# Fitting a nanobody to 6-carboxy-5,6,7,8-tetrahydropterin synthase

A surface that mixes nonpolar and charged side chains poses a double problem: a binder must cover the greasy groups without stranding the charged ones away from water or a partner. This site on bacterial 6-carboxy-5,6,7,8-tetrahydropterin synthase was such a surface, combining strands, proline-containing loops and arginine-rich helices. All structures were computed, and each effect came from comparing modelled interfaces rather than from measurement.

Target sequence: MAEYKIVVEKDYLVFACGHFITYEGSCETLHGHNYRARVELEGDLDENYYVWDFVSLKRLMRRLVDEMDHRMLLPLQNPALTLREEDGHVHVLYKDRRYVFPKQDVAFLPIPNTTAEMLARYLLGRVRDELRKLGGGRLKALAVEVEESFGQSGWCRERMSD

Starting nanobody: QVQLQESGGGLVQPGGSLRLSCAASGFTFDYYAYSWVRQAPGEGREWVSSIENDGSSAYYADSVKGRFTIARDNVKNTLYLLMDSLKSDDTAVYYCARLKFSSQEFSWGQGTQVTVSS

This is the structural model for those sequences.
Amino acid sequence: MAEYKIVVEKDYLVFACGHFITYEGSCETLHGHNYRARVELEGDLDENYYVWDFVSLKRLMRRLVDEMDHRMLLPLQNPALTLREEDGHVHVLYKDRRYVFPKQDVAFLPIPNTTAEMLARYLLGRVRDELRKLGGGRLKALAVEVEESFGQSGWCRERMSD
Amino acid sequence: QVQLQESGGGLVQPGGSLRLSCAASGFTFDYYAYSWVRQAPGEGREWVSSIENDGSSAYYADSVKGRFTIARDNVKNTLYLLMDSLKSDDTAVYYCARLKFSSQEFSWGQGTQVTVSS
């Protein structure tokens, strides 16, 4: 029994973002990456022998990366950060360190840290929800990879259960 | 449009408890997270808790961790904040907020006043 998968990995699926990671009582100095996203869909063929239309998948991925592109990524679920909004600005506090960003420069994400794995999980959730709106009942699994630098990627895969 | 309506605030003594509710109408939807945000007089809005649209992950600011619990009932479209061991510095207007991640736009309720004083 053959199993089928399609992959979209394009040079334009890039989101250039600022970020930092908290871990074990410390917080990185603010820095950034030119992240690149890759998506894989596994599933059965439709009546035209496709798993999914490449054009629509590429458009979806481009839209999702563009939403994050040129933004400071802030993890909404991070327990070590205090996030406060005041007068159109987002204040980010970690111990005695404070950042202040214009609100329009920020992208809040529903993740506990902005690791490549968690960015992959975020994008996976957005792709999953969009494909379900379009009737993705033939899909068996979805995966997203986020490359933060050459040769370093985070990966998240999920079965498309009911 | 989504409409959010908070309730359950009031005057309590230190050490007391309250349960805040937020009724959401207009269902569904897109990829969201719901948050409780508070604003004390003369201060900015501070995020105190958030939860994903499916309830899978919840966050608490250190100032409320262990005392507050966020929950959601997706059948009733209601968000809750259970507040225990209340302190005077928890006095604030508490807002229910929904963040649409694609646009980074918040929808806010009118807020409910919580006052903790002896």

Residues are numbered sequentially along each chain, not by an antibody convention. At the start, the nanobody's framework residues Arg45 and Trp47 made backbone hydrogen bonds to Glu85 and Leu83 in a target strand. Of its three binding loops, CDR1 reached the target helix bearing Arg126, CDR2 lay against the loop around target Leu76, and CDR3 gathered around target Phe108. Every swap was made in the nanobody, and each mutant was built on and compared with the incumbent, the best design up to that point.

## 1. Gln104 to Tyr

Gln104, in CDR3, rested against target Ala107 and Phe108 and hydrogen-bonded to the Phe108 backbone. Its swap to Tyr was predicted to be strongly deleterious, so the starting design stayed. The mutant could not be placed reliably on the target. Probably the bulky ring could not reproduce the backbone bond made by the slimmer amide.

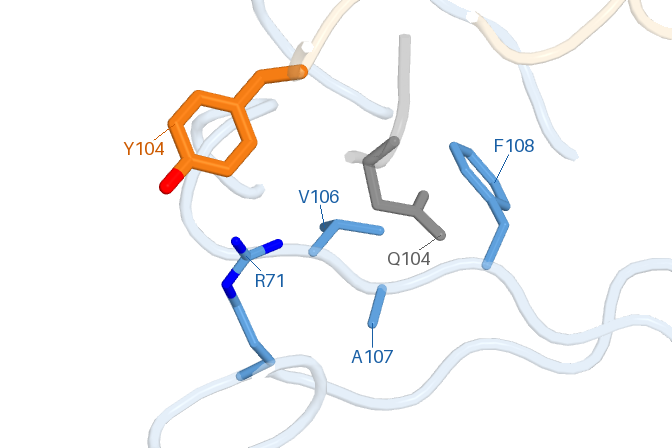
Gln104 to Tyr, overlaid on the earlier pose, with the old side chain gray, the new one orange, and target Arg71, Val106, Ala107 and Phe108 blue. These views use one predicted model apiece and draw its polar contacts as dashes; only those that persist from model to model count as bonds in the text.

## 2. Lys100 to Asp and Phe101 to Leu

Within CDR3, Lys100 had no stable target contact, while Phe101 lay on target Phe108, Leu109 and Pro110. Together the swaps were predicted to be beneficial, and this mutant became the incumbent.

Leu101 touched target Pro110, Tyr122 and Arg126, and nanobody Ala33 gained contact with Pro110. Asp100 found no steady partner. Leucine may have fitted better between loop and helix, or the charge reversal may have suited the site's arginines; neither swap was tested alone.

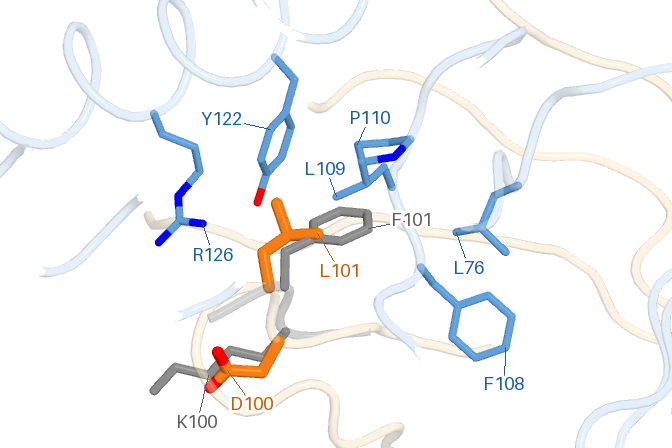
Phe101 to Leu and Lys100 to Asp, with target Phe108, Pro110, Tyr122 and Arg126.

## 3. Tyr31 to Phe, Ser50 to Thr and Leu101 to Arg

Tyr31 in CDR1 now touched target Arg126 and hydrogen-bonded to Glu130 and Lys133. Ser50 in CDR2 grazed target Gln77, and Leu101 held its new contacts. The triple swap was predicted to be severely deleterious and was discarded.

No dependable binding geometry emerged. Repulsion between Arg101 and target Arg126 was a plausible cause, although the three effects could not be separated.

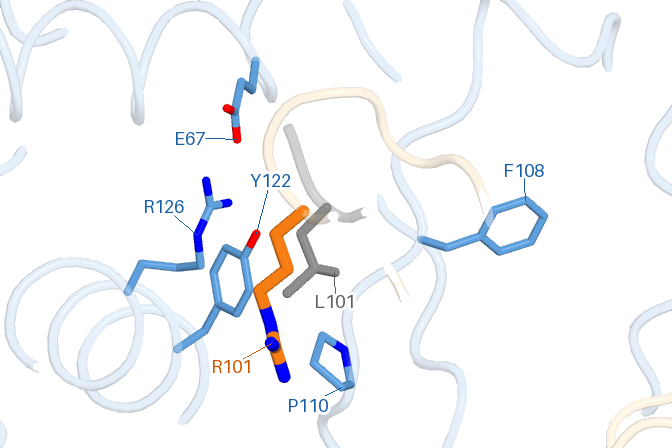
Leu101 to Arg, with target Glu67, Pro110, Tyr122 and Arg126.

## 4. Ala33 to Ser

Ala33, in CDR1, sat against target Pro110. Serine here was predicted to be neutral, and the incumbent kept alanine. Ser33 touched the same proline, suggesting that there was room for a hydroxyl but little to gain from it.

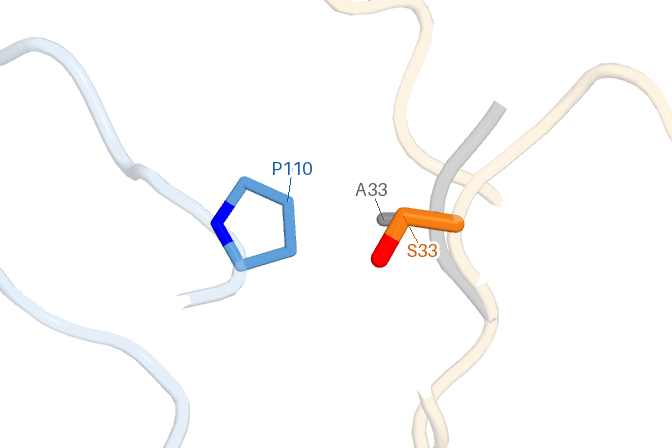
Ala33 to Ser, with target Pro110.

## 5. Tyr59 to Leu and Gln104 to Tyr

Tyr59 in CDR2 leaned on target Gln77, and Gln104 still bonded to the backbone of target Phe108. Replacing both was predicted to be strongly deleterious, leaving the incumbent unchanged. The mutant had no convincing position on the target. Tyr104 alone had done similar damage in mutant 1, so little could be inferred about Leu59.

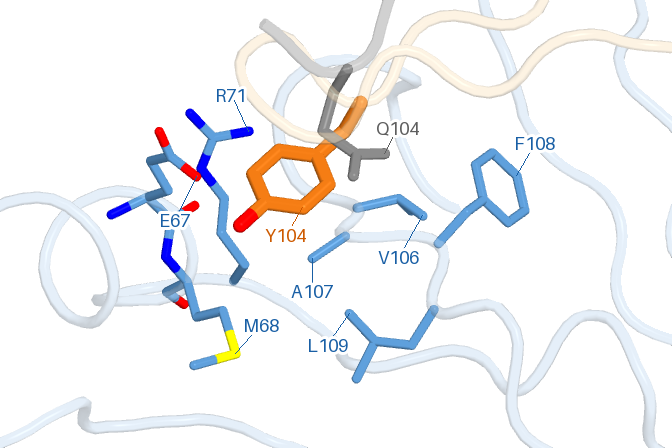
Gln104 to Tyr, with target Glu67, Arg71, Ala107 and Phe108.

## 6. Ala58 to Thr and Leu101 to Pro

Ala58 in CDR2 made no lasting target contact, whereas Leu101 spanned target Pro110, Tyr122 and Arg126. This pair was predicted to be deleterious and was dropped.

Thr58 stayed out of contact, and Pro101 kept only Arg126. Elsewhere, a salt bridge from nanobody Glu46 to target Arg84 was among the gains, but Trp47's contact with target Leu83 was among the losses. Proline's short reach and constrained backbone probably cost useful packing, though Thr58 could have contributed.

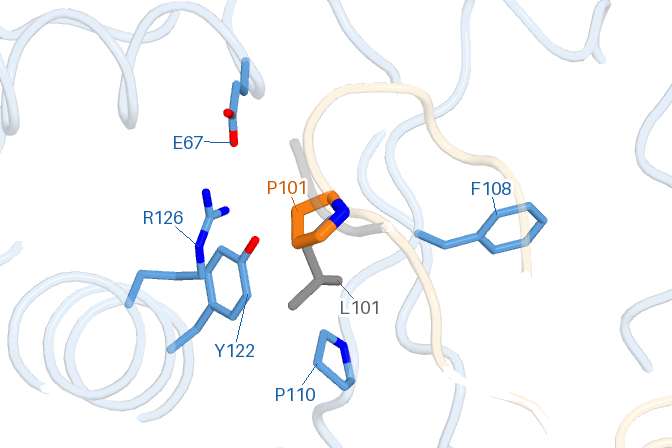
Leu101 to Pro, with target Pro110, Tyr122 and Arg126.

## 7. Tyr59 to Leu and Phe106 to Thr

Two aromatic residues were exchanged: Tyr59, beside target Gln77, and Phe106 of CDR3, against target Phe108. The predicted effect was strongly deleterious, and the incumbent stood. The modelled complex was too uncertain to show contacts. Either ring may have supplied a broad packing face that its smaller replacement lacked.

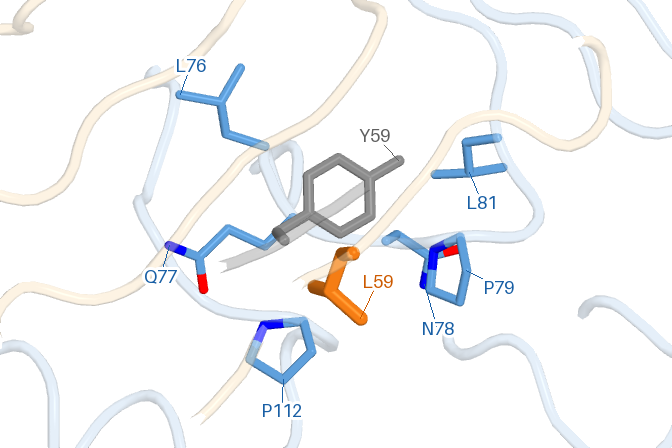
Tyr59 to Leu, with target Gln77, Asn78, Pro79 and Leu81.

## 8. Leu99 to Gly

Leu99, in CDR3, also pressed against target Phe108. Glycine was predicted to be highly deleterious and was rejected. This swap alone left the nanobody without a reliable placement. Removing the side chain probably both uncovered the target's ring and loosened CDR3.

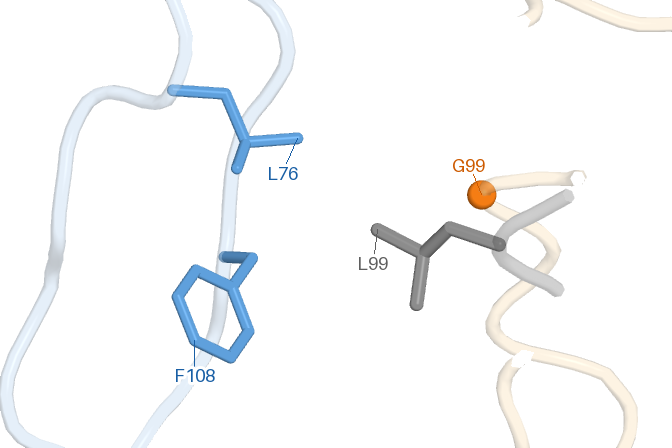
Leu99 to Gly, overlaid on the earlier pose, with target Leu76 and Phe108.

## 9. Tyr31 to Lys

Tyr31 lay along target Arg126, Glu130 and Lys133, hydrogen-bonding to the last two. The swap to Lys was predicted to be neutral and was not retained. Lys31 merely brushed target Lys133, so the tyrosine's contacts had apparently added little. Surface hydrogen bonds often do, because water can satisfy the same groups.

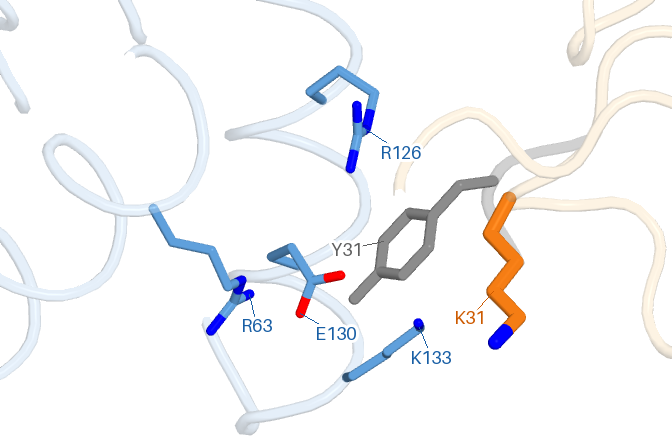
Tyr31 to Lys, with target Arg126, Glu130 and Lys133.

## 10. Tyr31 to Asp, Glu52 to Thr and Ser57 to Trp

Tyr31 had the contacts just described. In CDR2, Glu52 formed a salt bridge with target Arg121, which Ser57 only skimmed. The three swaps were predicted to be strongly beneficial, and all passed into the new incumbent.

Asp31 had no steady contact. Thr52 met target Gln77 and Pro110, while Trp57 spread across target Gln77, Pro112, Met118 and Arg121. That arginine found new nanobody partners, a salt bridge from Asp54 and a hydrogen bond from Ser56. The likely advantage was broader packing with the arginine's charge still satisfied, but no single swap could be credited.

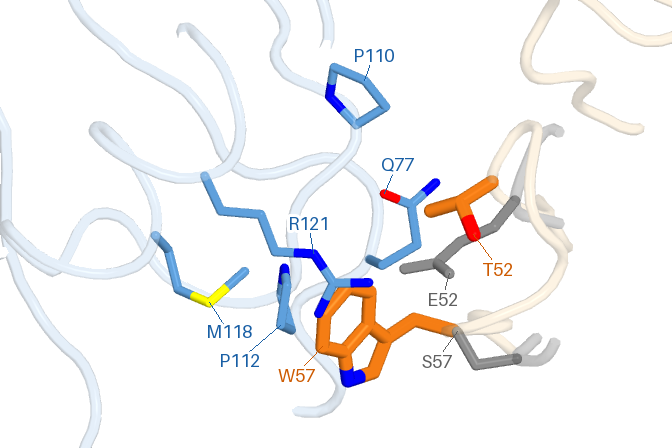
Ser57 to Trp and Glu52 to Thr, with the old binder overlaid on the new pose beside target Gln77, Pro110, Pro112, Met118 and Arg121.

## 11. Tyr32 to Thr

Tyr32, in CDR1, had no consistent contact with the target. Threonine was predicted to be beneficial and was carried forward.

Thr32 itself only grazed target Pro110. However, neighbouring Asp31 gained a salt bridge to target Arg128 and a backbone hydrogen bond to target Asp129, and Trp57 reached target Ile111. Ser50 lost a bond to the backbone of target Leu76. The smaller side chain probably acted indirectly, letting CDR1 settle against the helix.

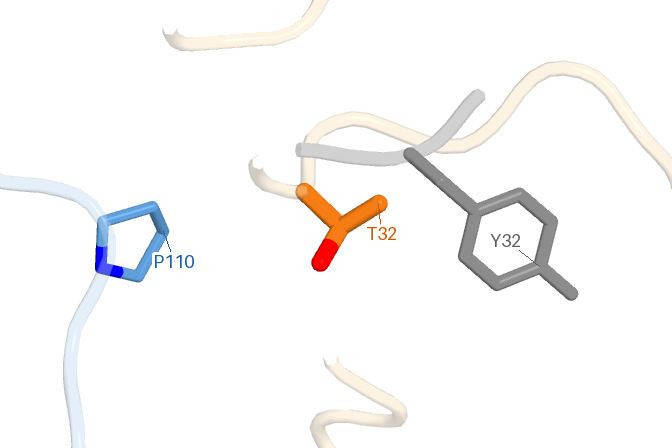
Tyr32 to Thr, with target Pro110.

## 12. Thr32 to Tyr and Asp54 to Tyr

Thr32 lay at the edge of target Pro110, and Asp54 paired with target Arg121. Two tyrosines in their place were predicted to be strongly deleterious, and neither was kept.

Tyr32 made no stable contact, and Asp31 lost both recent interactions. Tyr54 bonded to target Arg128 instead of Arg121, which also lost its bond from Ser56. Undoing mutant 11 explained part of the decline; abandoning Arg121 probably explained the rest.

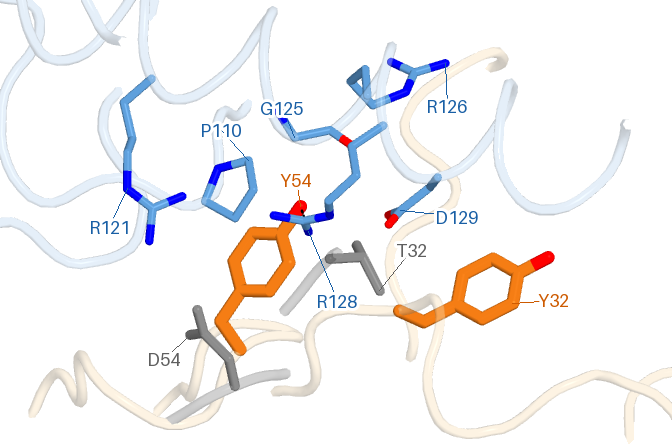
Asp54 to Tyr and Thr32 to Tyr, with target Pro110, Arg121, Arg128 and Asp129.

## 13. Ile51 to Gln

Ile51, in CDR2, made only glancing contact with target Gln77. With glutamine predicted to be neutral, the incumbent remained. Gln51 touched the same residue just as lightly, consistent with a peripheral role. The links from Asp31 to target Asp129 and from Trp57 to target Ile111 disappeared, suggesting that neither was essential.

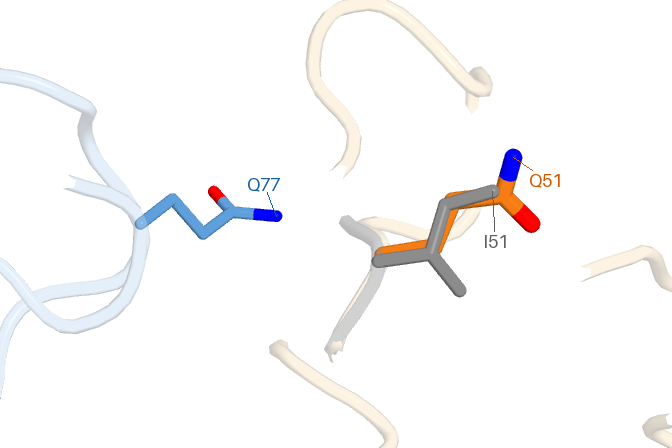
Ile51 to Gln, with target Gln77.

## 14. Leu99 to Gly and Ser102 to Asn

In CDR3, Leu99 covered target Phe108, and Ser102 hydrogen-bonded to target Glu67 and Arg126. The double swap was predicted to be severely deleterious and was set aside. It yielded no trustworthy complex. Since Gly99 had been enough to cause this in mutant 8, the effect of Asn102 remained unknown.

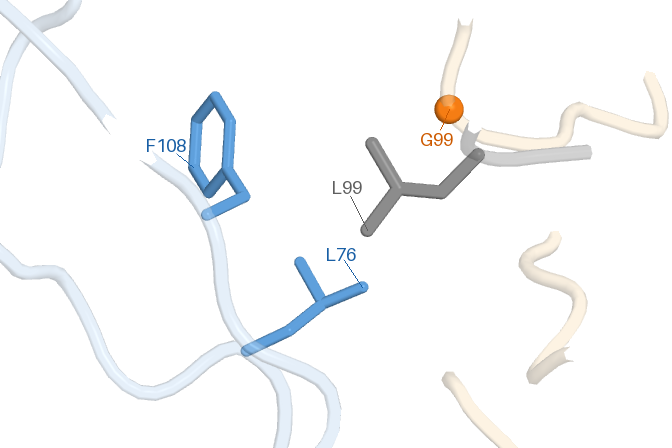
Leu99 to Gly, superimposed on the earlier pose, with target Leu76 and Phe108.

## 15. Ala33 to His and Gln104 to Glu

Ala33 lightly touched target Leu76, Gln77 and Pro110, while Gln104 retained its bond to the backbone of target Phe108. This combination was predicted to be strongly deleterious, and the incumbent was retained.

The mutant's position on the target was unresolved. Histidine may have crowded a space that had accepted serine. Alternatively, glutamate, though shaped like glutamine, added a charge and removed a hydrogen-bond donor.

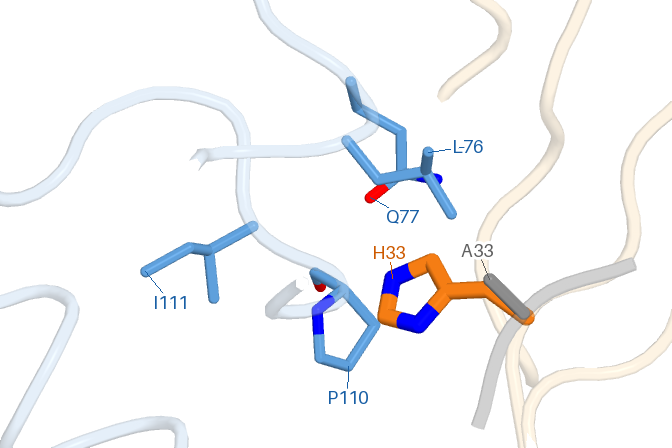
Ala33 to His, overlaid on the earlier pose, with target Leu76, Gln77, Pro110 and Ile111.

## The resulting design

Mutant 11 was the best overall, with a predicted interface far better than that of the start. It carried Tyr31 to Asp, Tyr32 to Thr, Glu52 to Thr, Ser57 to Trp, Lys100 to Asp and Phe101 to Leu, and its complex was modelled with confidence.

Final nanobody: QVQLQESGGGLVQPGGSLRLSCAASGFTFDDTAYSWVRQAPGEGREWVSSITNDGSWAYYADSVKGRFTIARDNVKNTLYLLMDSLKSDDTAVYYCARLDLSSQEFSWGQGTQVTVSS

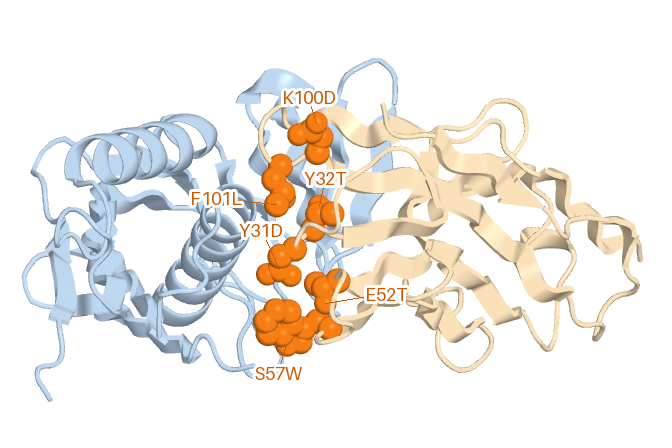
The whole final complex, with the target pale blue, the nanobody pale orange and side chains that differ from the start as orange spheres.

## What the target wanted from a binder

In CDR3, the predictions favored nonpolar Leu99 and Phe106 around target Phe108, with the amide of Gln104 bonding to its backbone. Single swaps supported Leu99 and Gln104 directly. The evidence for Phe106, and for Leu101 against target Pro110 and Tyr122, came from combined swaps.

In CDR2, also from combined swaps, they favored compact Thr52, broad Trp57 over target Pro112 and Met118, aromatic Tyr59 along the target's Gln77 loop, and acidic Asp54 beside target Arg121. In CDR1, small residues suited positions 32 and 33, while position 31 tolerated change. Framework Arg45 and Trp47 still paired with the target strand in the final design.

The predictions argued most clearly against glycine at nanobody position 99 and tyrosine at 104, and less strongly against tyrosine at 32. With less certainty, they disfavored arginine or proline at 101 and any swap that left target Arg121 without an acidic partner.